Mutating a nanobody against a Heyndrickxia ginsengihumi esterase/lipase family protein

A lone lysine stands out in the largely acidic site on this target, an esterase/lipase family protein from Heyndrickxia ginsengihumi. It sits in a loop between a short strand and a glutamate-rich helix. Every structure and binding outcome described here is computed rather than measured.

Target sequence: MFLEEGVTIKVILIHGFNKTSKDMWTLENNLKQFGYECFSPDFELTYKEIEHSTAVLEEILEEMDTFHLKTDEKVHLIGHSTGGLVIRKLIANSKYVHKIGRLF

Starting nanobody: QVQLQESGGGLVQAGGSLRLSCAASGSFSYILVTDWDRQAPGKQRELVATIFRRGRTMYADSVKGRFTISRDNAKNTVYLQMNSLKPEDTAVYYCNALVIFPDGGMAVYWGQGTQVTVSS

A model of the two together, with the target as the first chain:
């Protein structure tokens, strides 16, 4: 999966409850060193509903599909704690499920 | 690198209207998501309304039918039209935006807030 010819692996990092994208920085930096292209959006999971965070993630996927992903290229999702709930809600209901590669 | 400035708050009688503005400035490609949040004294901050780059909107149940979020892309400004205001709408209103940079980077920025006070 890693080091596929002609493809840069793209990953979205989704932090958990009462955290920010800063809590994903160590993982993000490690992945970047291995050639991954990482995106770590901030979510306000403390007081915003999972539905809102899922909608934001869906808009990020739409943006990536339009401007950053090649045809048939997929993006991988890594969720920590409550970030995993955002991912699971997305997968259940999103038209962009076919653009998602692996979940962690 | 990016600044959000809220305006339009103030004191208004119950049943009245206000229009809040959130103007974005600085160096960025575009805004993907803009939220209006609010926080009343002694209460947790809550989401009020959202507008996405593609035009979709979301509203808190407590404001549906009374508040409208809209955008003027030429001015990089998002508005919150607040009608039929109630004393329970009294709060500091904050805008925040998920911003996209030319290198594909993303970050969320917050404004300083604008006070809305609704008297009975």
């Amino acid at each position: 999966m890693f080091l596929e010819e002609g493809v840069t692996i793209k990953v979205i990092l989704i932090h958990g409850f009462n955290k920010t994208s800063k809590d994903m920085w160590t993982l993000e930096n490690n992945l970047k060193q291995f050639g991954y292209e990482c995106f770590s959006p901030d979510f306000e999971l403390t007081y915003k509903e999972i539905e809102h965070s899922t909608a934001v993630l869906e808009e990020i996927l739409e943006e990536m599909d339009t401007f950053h992903l090649k045809t048939d290229e997929k993006v991988h999702l890594i969720g920590h704690s409550t970030g995993g709930l955002v991912i699971r809600k997305l997968i259940a209901n999103s038209k962009y499920v076919h653009k998602i590669g692996r979940l962690f | 690198q990016v600044q959000l400035q809220e305006s339009g708050g103030g004191l208004v009688q119950a049943g009245g209207s206000l229009r809040l503005s959130c103007a974005a400035s600085g160096s960025f490609s575009y805004i993907l998501v803009t939220d209006w949040d609010r926080q009343a004294p002694g209460k947790q901050r809550e989401l009020v309304a959202t507008i996405f780059r593609r035009g979709r909107t979301m509203y808190a149940d407590s404001v549906k039918g009374r508040f409208t979020i809209s955008r003027d892309n030429a001015k990089n400004t998002v508005y919150l039209q607040m009608n039929s205001l109630k004393p329970e709408d009294t709060a500091v209103y904050y805008c925040n935006a998920l911003v996209i940079f030319p290198d594909g980077g993303m970050a969320v920025y917050w404004g300083q807030g604008t006070q809305v006070t609704v008297s009975s």

Numbering is sequential along each chain, with no antibody scheme. A script chooses the mutations, and each variant is compared with the parent sequence, meaning the best design so far.

The first variant is D to N at position 35, in CDR1, where the aspartate forms a salt bridge with target K48 and a hydrogen bond to target H52. The mutation compromises predicted affinity and is dropped. Asparagine keeps the hydrogen bond, but both it and binder D37 now lack a salt bridge to K48. The cost may come from this wider disturbance around the lysine.

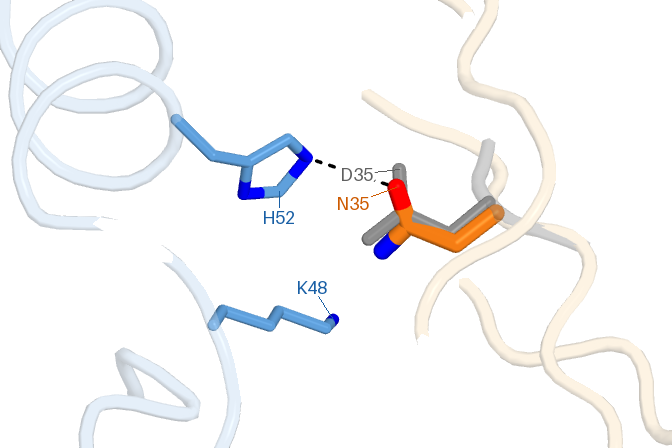
D to N at position 35 near target K48 and H52, with the old side chain gray, the new one orange and target residues blue. Only one of the repeated predictions is pictured each time, with dashes for its possible hydrogen bonds; the discussion ignores those that don't recur across predictions.

Next is G to A at position 105, a CDR3 residue with no lasting target contact. Carrying it, the binder is expected to attach about as firmly, so the parent sequence stays. Alanine also finds no steady partner, and its methyl group seems simply to be tolerated.

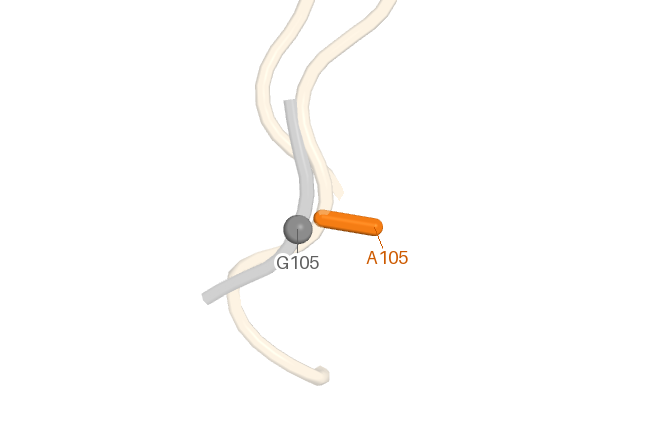
G to A at position 105, with no target residue near enough to draw.

R to K at position 53 replaces a CDR2 arginine that only grazes target E59 and E63. For predicted binding this is essentially inconsequential, and arginine stays. Lysine does form a salt bridge with E63, but such a pairing may do little more than repay the cost of taking water away from the charges.

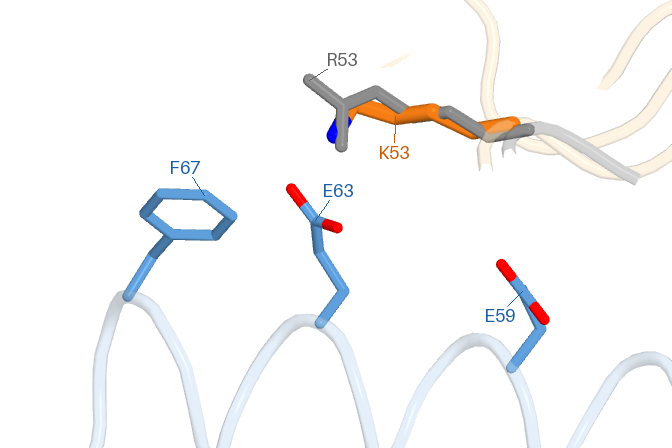
R to K at position 53, with target E59, E63 and F67.

L to H at position 32 alters a CDR1 leucine lying against target E59, I60 and E63. With histidine engineered in, the binder is predicted to be a looser partner, and leucine is retained. No reliable bound arrangement emerges, so contacts cannot explain the result. Possibly a polar ring fits this stretch of helix less well than leucine.

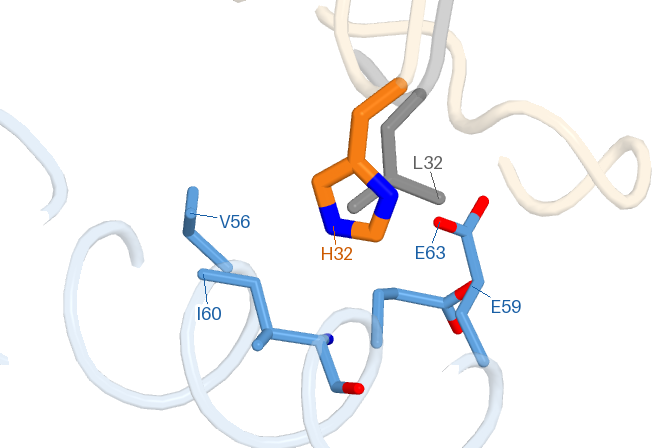
L to H at position 32, with target V56, E59, I60 and E63.

One variant combines L to I at position 32, D to L at position 35 and R to G at position 54. Binder L32 rests on the target helix, D35 engages target K48 and H52, and R54 in CDR2 pairs with target E62. The computed outcome is a decline in binding, and the set is discarded. The binder's placement is again uncertain, and no single mutation can be blamed.

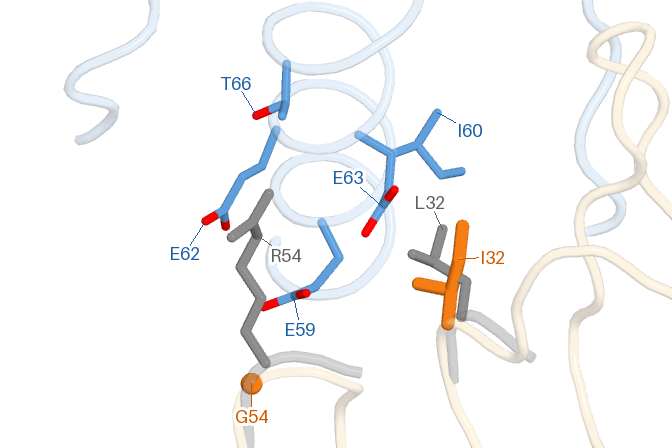
L to I at position 32 and R to G at position 54, with target E59, I60, E62 and E63.

D to T at position 35 removes the carboxylate that meets target K48 and H52. The predicted change in binding is negligible, and aspartate stays. Threonine only brushes H52, so the charge at this position appears dispensable. Unlike asparagine, it leaves the salt bridge between binder D37 and target K48 intact, which may explain the difference.

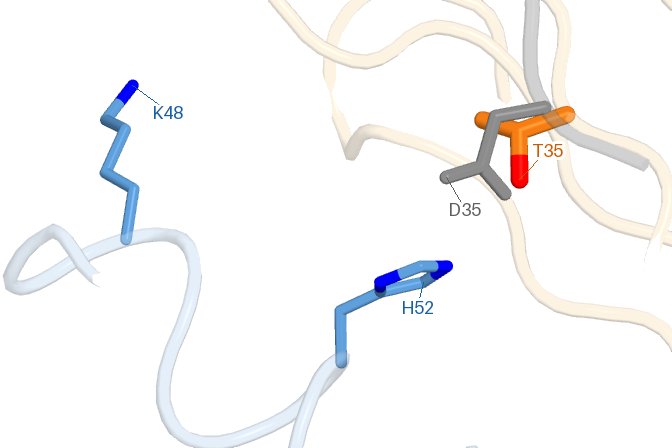
D to T at position 35, with target K48 and H52.

R to H at position 54, G to A at position 105 and A to P at position 107 come together. The arginine pairs with target E62, while neither CDR3 residue has a steady partner. The mutations boost predicted affinity, and this variant becomes the parent sequence. Binder H54 lies against target E59 and E62, with a backbone hydrogen bond to E59. A105 remains free, and P107 skims target D42. Binder R53 gains bonds to target E59 and E63, and M106 reaches target P41, though binder M58 and L98 lose contacts. Proline may stiffen CDR3 usefully, but this variant does not isolate its effect.

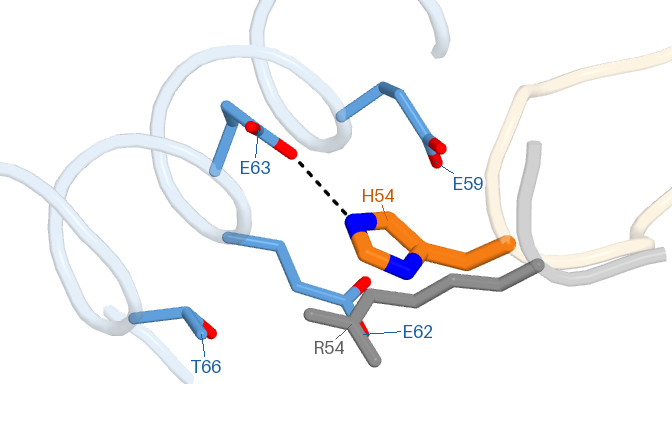
R to H at position 54, with target E59, E62 and E63.

Y to W at position 30 enlarges a CDR1 ring that rests on target E63 and hydrogen-bonds to it. Carrying tryptophan, the binder is predicted to attach with much the same firmness, so it is not adopted. A hydrogen bond to E63 persists without the packing, suggesting that the extra bulk finds no useful surface.

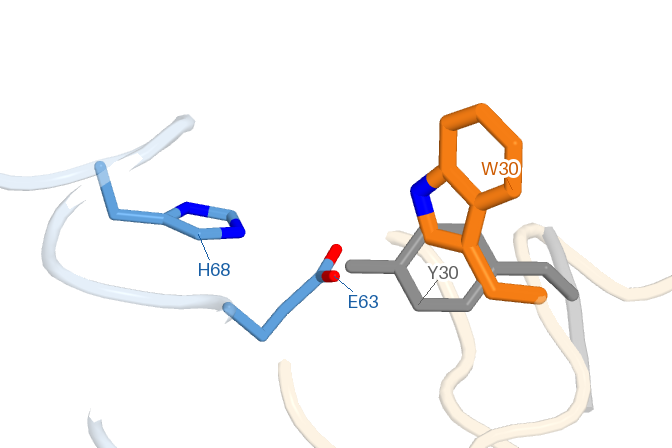
Y to W at position 30, with target E63 and H68.

Y to H at position 30 puts a smaller ring in place of the same tyrosine on target E63. For modelled binding this is beneficial, and it is carried forward. Histidine keeps the hydrogen bond and the packing, and also meets target F67. Binder M58, L98 and I100 gain contacts with target H52, I60 and E63 respectively, so the compact ring may let the whole face settle closer.

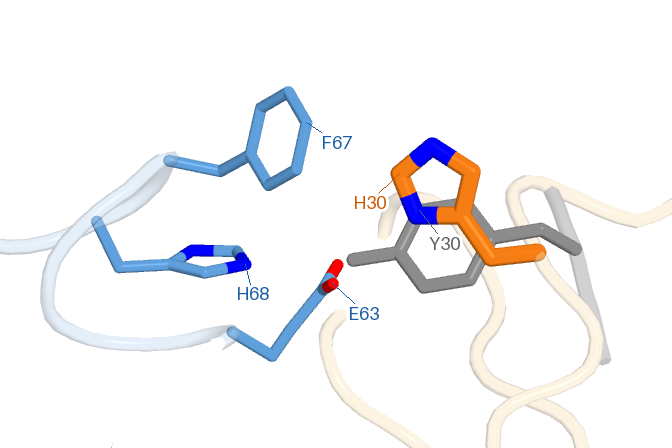
Y to H at position 30, with target E63, F67 and H68.

H to R at position 54 restores the original residue where histidine now touches and hydrogen-bonds to target E59. The target is expected to find this a roughly unchanged partner, and histidine stays. Arginine regains its salt bridge with target E62 and has a backbone hydrogen bond to E59. Since either residue serves, the earlier combined gain probably owes more to the CDR3 mutations.

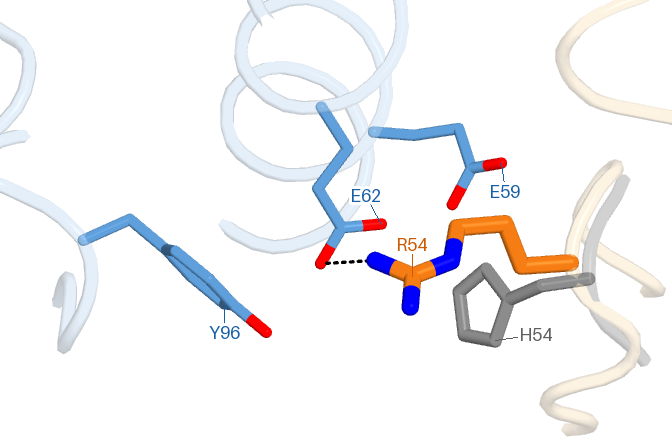
H to R at position 54, with target E59, E62 and Y96.

F to Y at position 52 adds a hydroxyl to the CDR2 ring covering target A55, V56 and E59. The result is a decline in predicted binding, so phenylalanine remains. Tyrosine loses touch with V56, and binder M58 comes away from target H52. The hydroxyl probably displaces the ring from a small nonpolar patch on the helix.

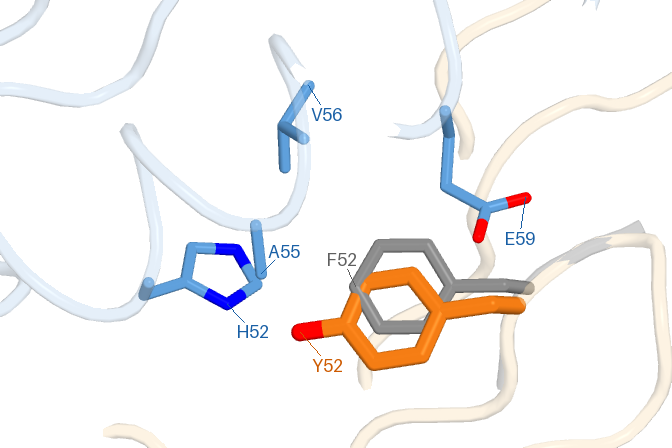
F to Y at position 52, with target H52, A55, V56 and E59.

M to Q at position 106 changes a CDR3 methionine that nestles among target F39, P41 and I60, its backbone hydrogen-bonded to that of target D42. The computed change in binding is a large decrease, and the variant is dropped. Glutamine keeps only the P41 contact, and other contacts rearrange, with binder H30 leaving target F67. An amide of similar length appears to be a poor substitute for methionine in this hydrophobic patch.

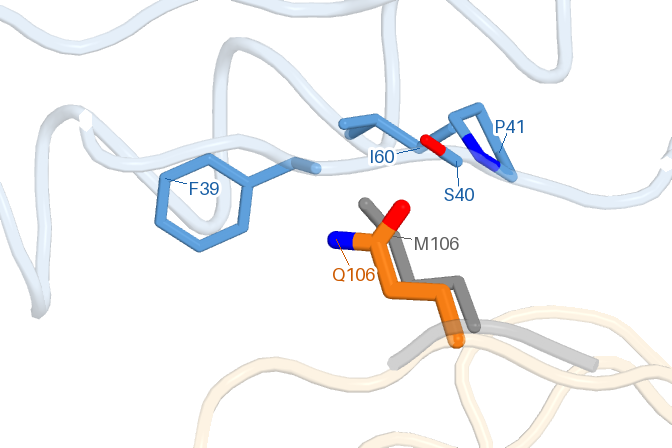
M to Q at position 106, with target F39, S40, P41 and I60.

D to Y at position 35 puts an aromatic ring where aspartate bonds with target K48 and H52. The mutation lowers predicted affinity and is not kept. Tyrosine leans on K48, while binder D37 loses its salt bridge and N96 its hydrogen bond to that lysine. As with asparagine, the likely problem is disruption of the lysine's other partners.

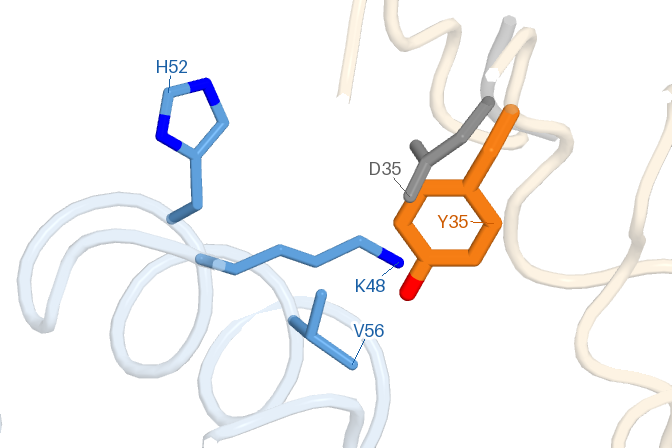
D to Y at position 35, with target K48, H52 and V56.

Another variant joins H to G at position 30, M to I at position 106 and P to A at position 107. The histidine meets target E63 and F67, the methionine covers target F39, P41 and I60, and the proline grazes target D42. Carrying these, the binder is predicted to attach far less firmly, and none is retained. G30 and A107 have no lasting contacts, while I106 reaches only I60 and loses the backbone bond to D42. The loss fits the earlier results at positions 30 and 106, but cannot be apportioned.

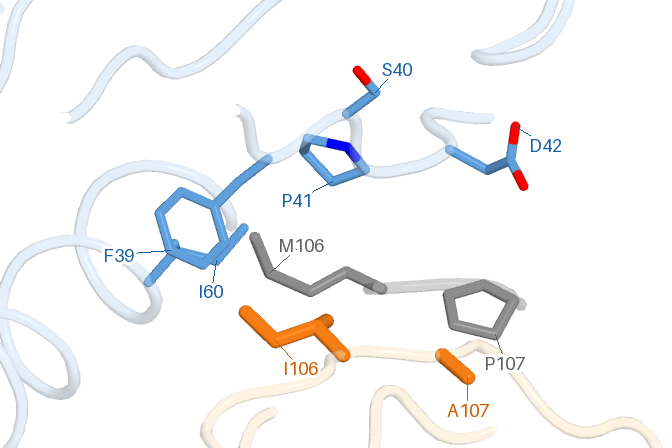
M to I at position 106 and P to A at position 107, with target F39, P41, D42 and I60.

V to I at position 108 extends a CDR3 residue that sits against target D42 and makes a backbone hydrogen bond to it. For predicted binding this is beneficial, and it enters the parent sequence. Isoleucine makes the same contacts, and elsewhere binder M58 picks up target E51. The added carbon may improve the fit, but the local contacts do not explain the gain.

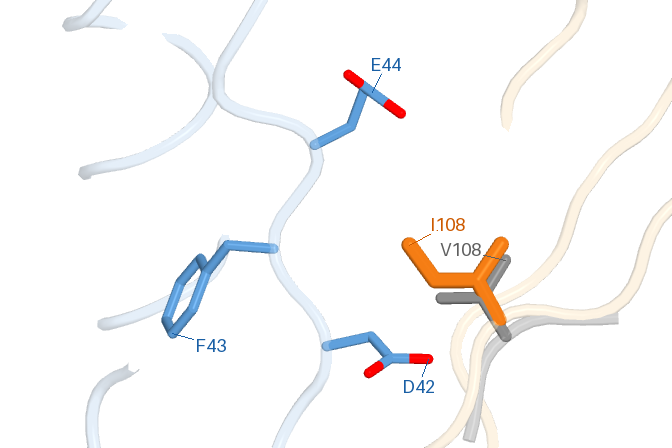
V to I at position 108, with target D42, F43 and E44.

D to Q at position 35, F to E at position 52 and R to Q at position 53 are tried together. The aspartate engages target K48 and H52, the phenylalanine covers target A55, V56 and E59, and the arginine has a backbone bond to E59. So engineered, the binder is modelled as a far looser partner, and the set is rejected. The binder shifts on the target: Q35 hydrogen-bonds to target E44 and H52, Q53 makes only glancing contacts, and E52 sits close to target E59. Charge repulsion and lost nonpolar packing are plausible causes, though neither is isolated.

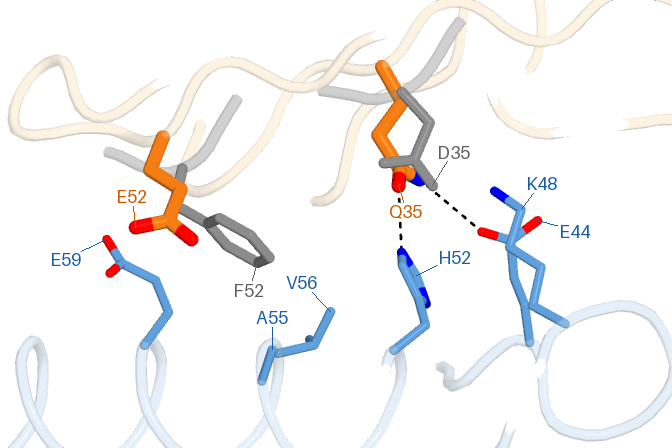
F to E at position 52 and D to Q at position 35, with target E44, K48, H52, V56 and E59.

H to R at position 54 recurs in the current parent sequence, where histidine hydrogen-bonds to target E59 and lies against both E59 and E62. The predicted outcome is no real change in binding, and histidine again stays. Arginine forms salt bridges with both glutamates, which apparently are worth about as much as the histidine interactions they replace.

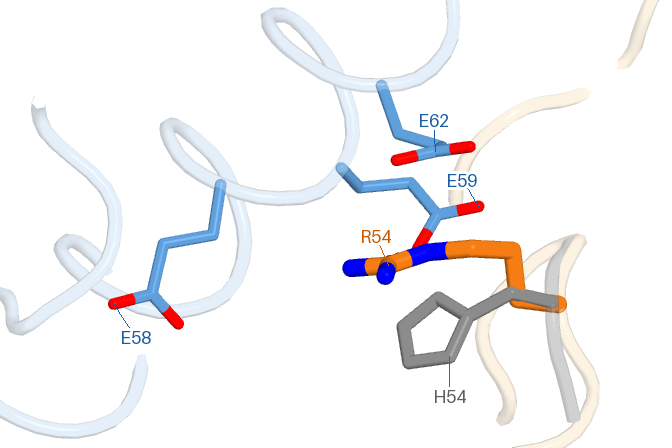
H to R at position 54, with target E58, E59 and E62.

D to S at position 35 shortens the side chain that bonds with target K48 and H52. The computed change in binding is close to none, leaving aspartate in place. Serine only skims H52, while binder R45 gains a salt bridge with target E44 and M58 leaves target E51. Like threonine, it may be small enough to leave the lysine's surroundings undisturbed.

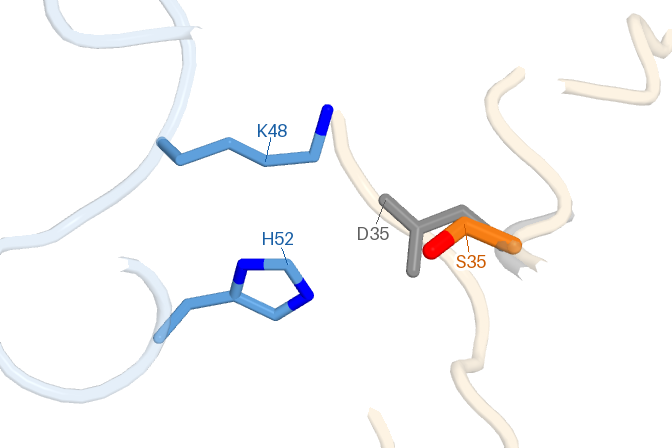
D to S at position 35, with target K48 and H52.

L to D at position 32, V to I at position 33 and M to I at position 58 form the next variant. The leucine touches target E63, the valine target V56, and the methionine target E51 and H52. The mutations severely compromise predicted affinity and are discarded. Binder D32 lies near the like charges of target E59 and E63, I33 touches V56 and E59, and I58 has no steady partner. Binder L47 and T50 also lose target H52. Repulsion at position 32 is a reasonable suspect, but the other mutations may contribute.

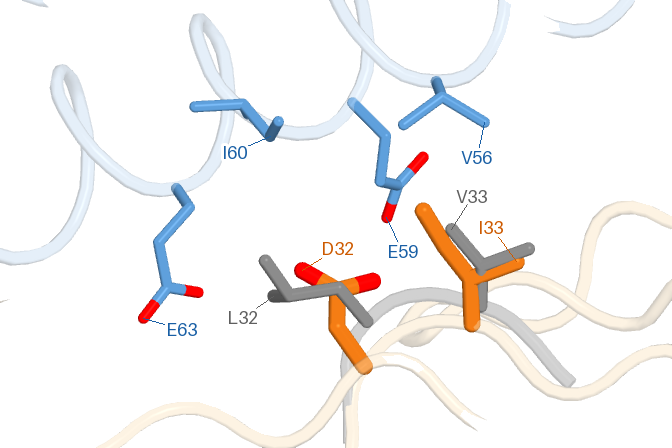
L to D at position 32 and V to I at position 33, with target V56, E59, I60 and E63.

The best design overall carries Y to H at position 30, R to H at position 54, G to A at position 105, A to P at position 107 and V to I at position 108. It is predicted to bind far better than the starting nanobody, and its interface is modelled with confidence.

Final nanobody: QVQLQESGGGLVQAGGSLRLSCAASGSFSHILVTDWDRQAPGKQRELVATIFRHGRTMYADSVKGRFTISRDNAKNTVYLQMNSLKPEDTAVYYCNALVIFPDGAMPIYWGQGTQVTVSS

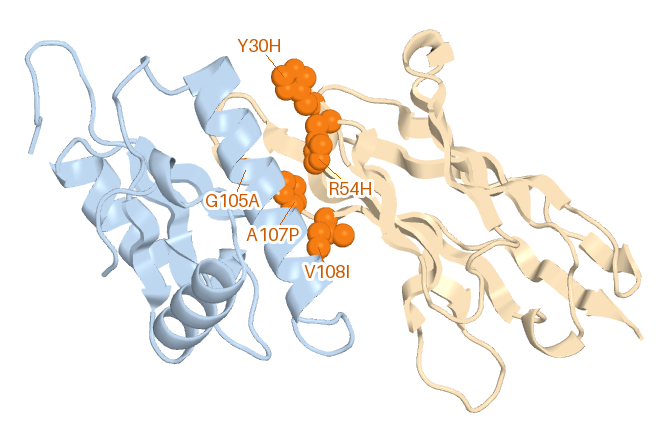
The final complex, with the target pale blue, the binder pale orange and the side chains that differ from the start as orange spheres.

The predictions favor a binder that covers the nonpolar patches of this acidic site. That means methionine at position 106 against target F39, P41 and I60, and phenylalanine at position 52 against target A55 and V56. The CDR3 backbone hydrogen-bonds to target S40 and D42, with isoleucine preferred to valine at position 108 and proline at position 107 possibly helping. At position 30, histidine does best among the rings tried, bonding to target E63 while reaching F67, and position 32 is best left as leucine.

Near target K48, the predictions accept aspartate, threonine or serine at binder position 35 and disfavor asparagine and tyrosine. Position 53 takes arginine or lysine and position 54 histidine or arginine, with extra salt bridges bringing no clear gain. The changes they argue against are more polar side chains at positions 32, 52 and 106, disturbance of the target lysine's partners and, on the weaker evidence of combined mutations, acidic side chains facing target E59 and E63.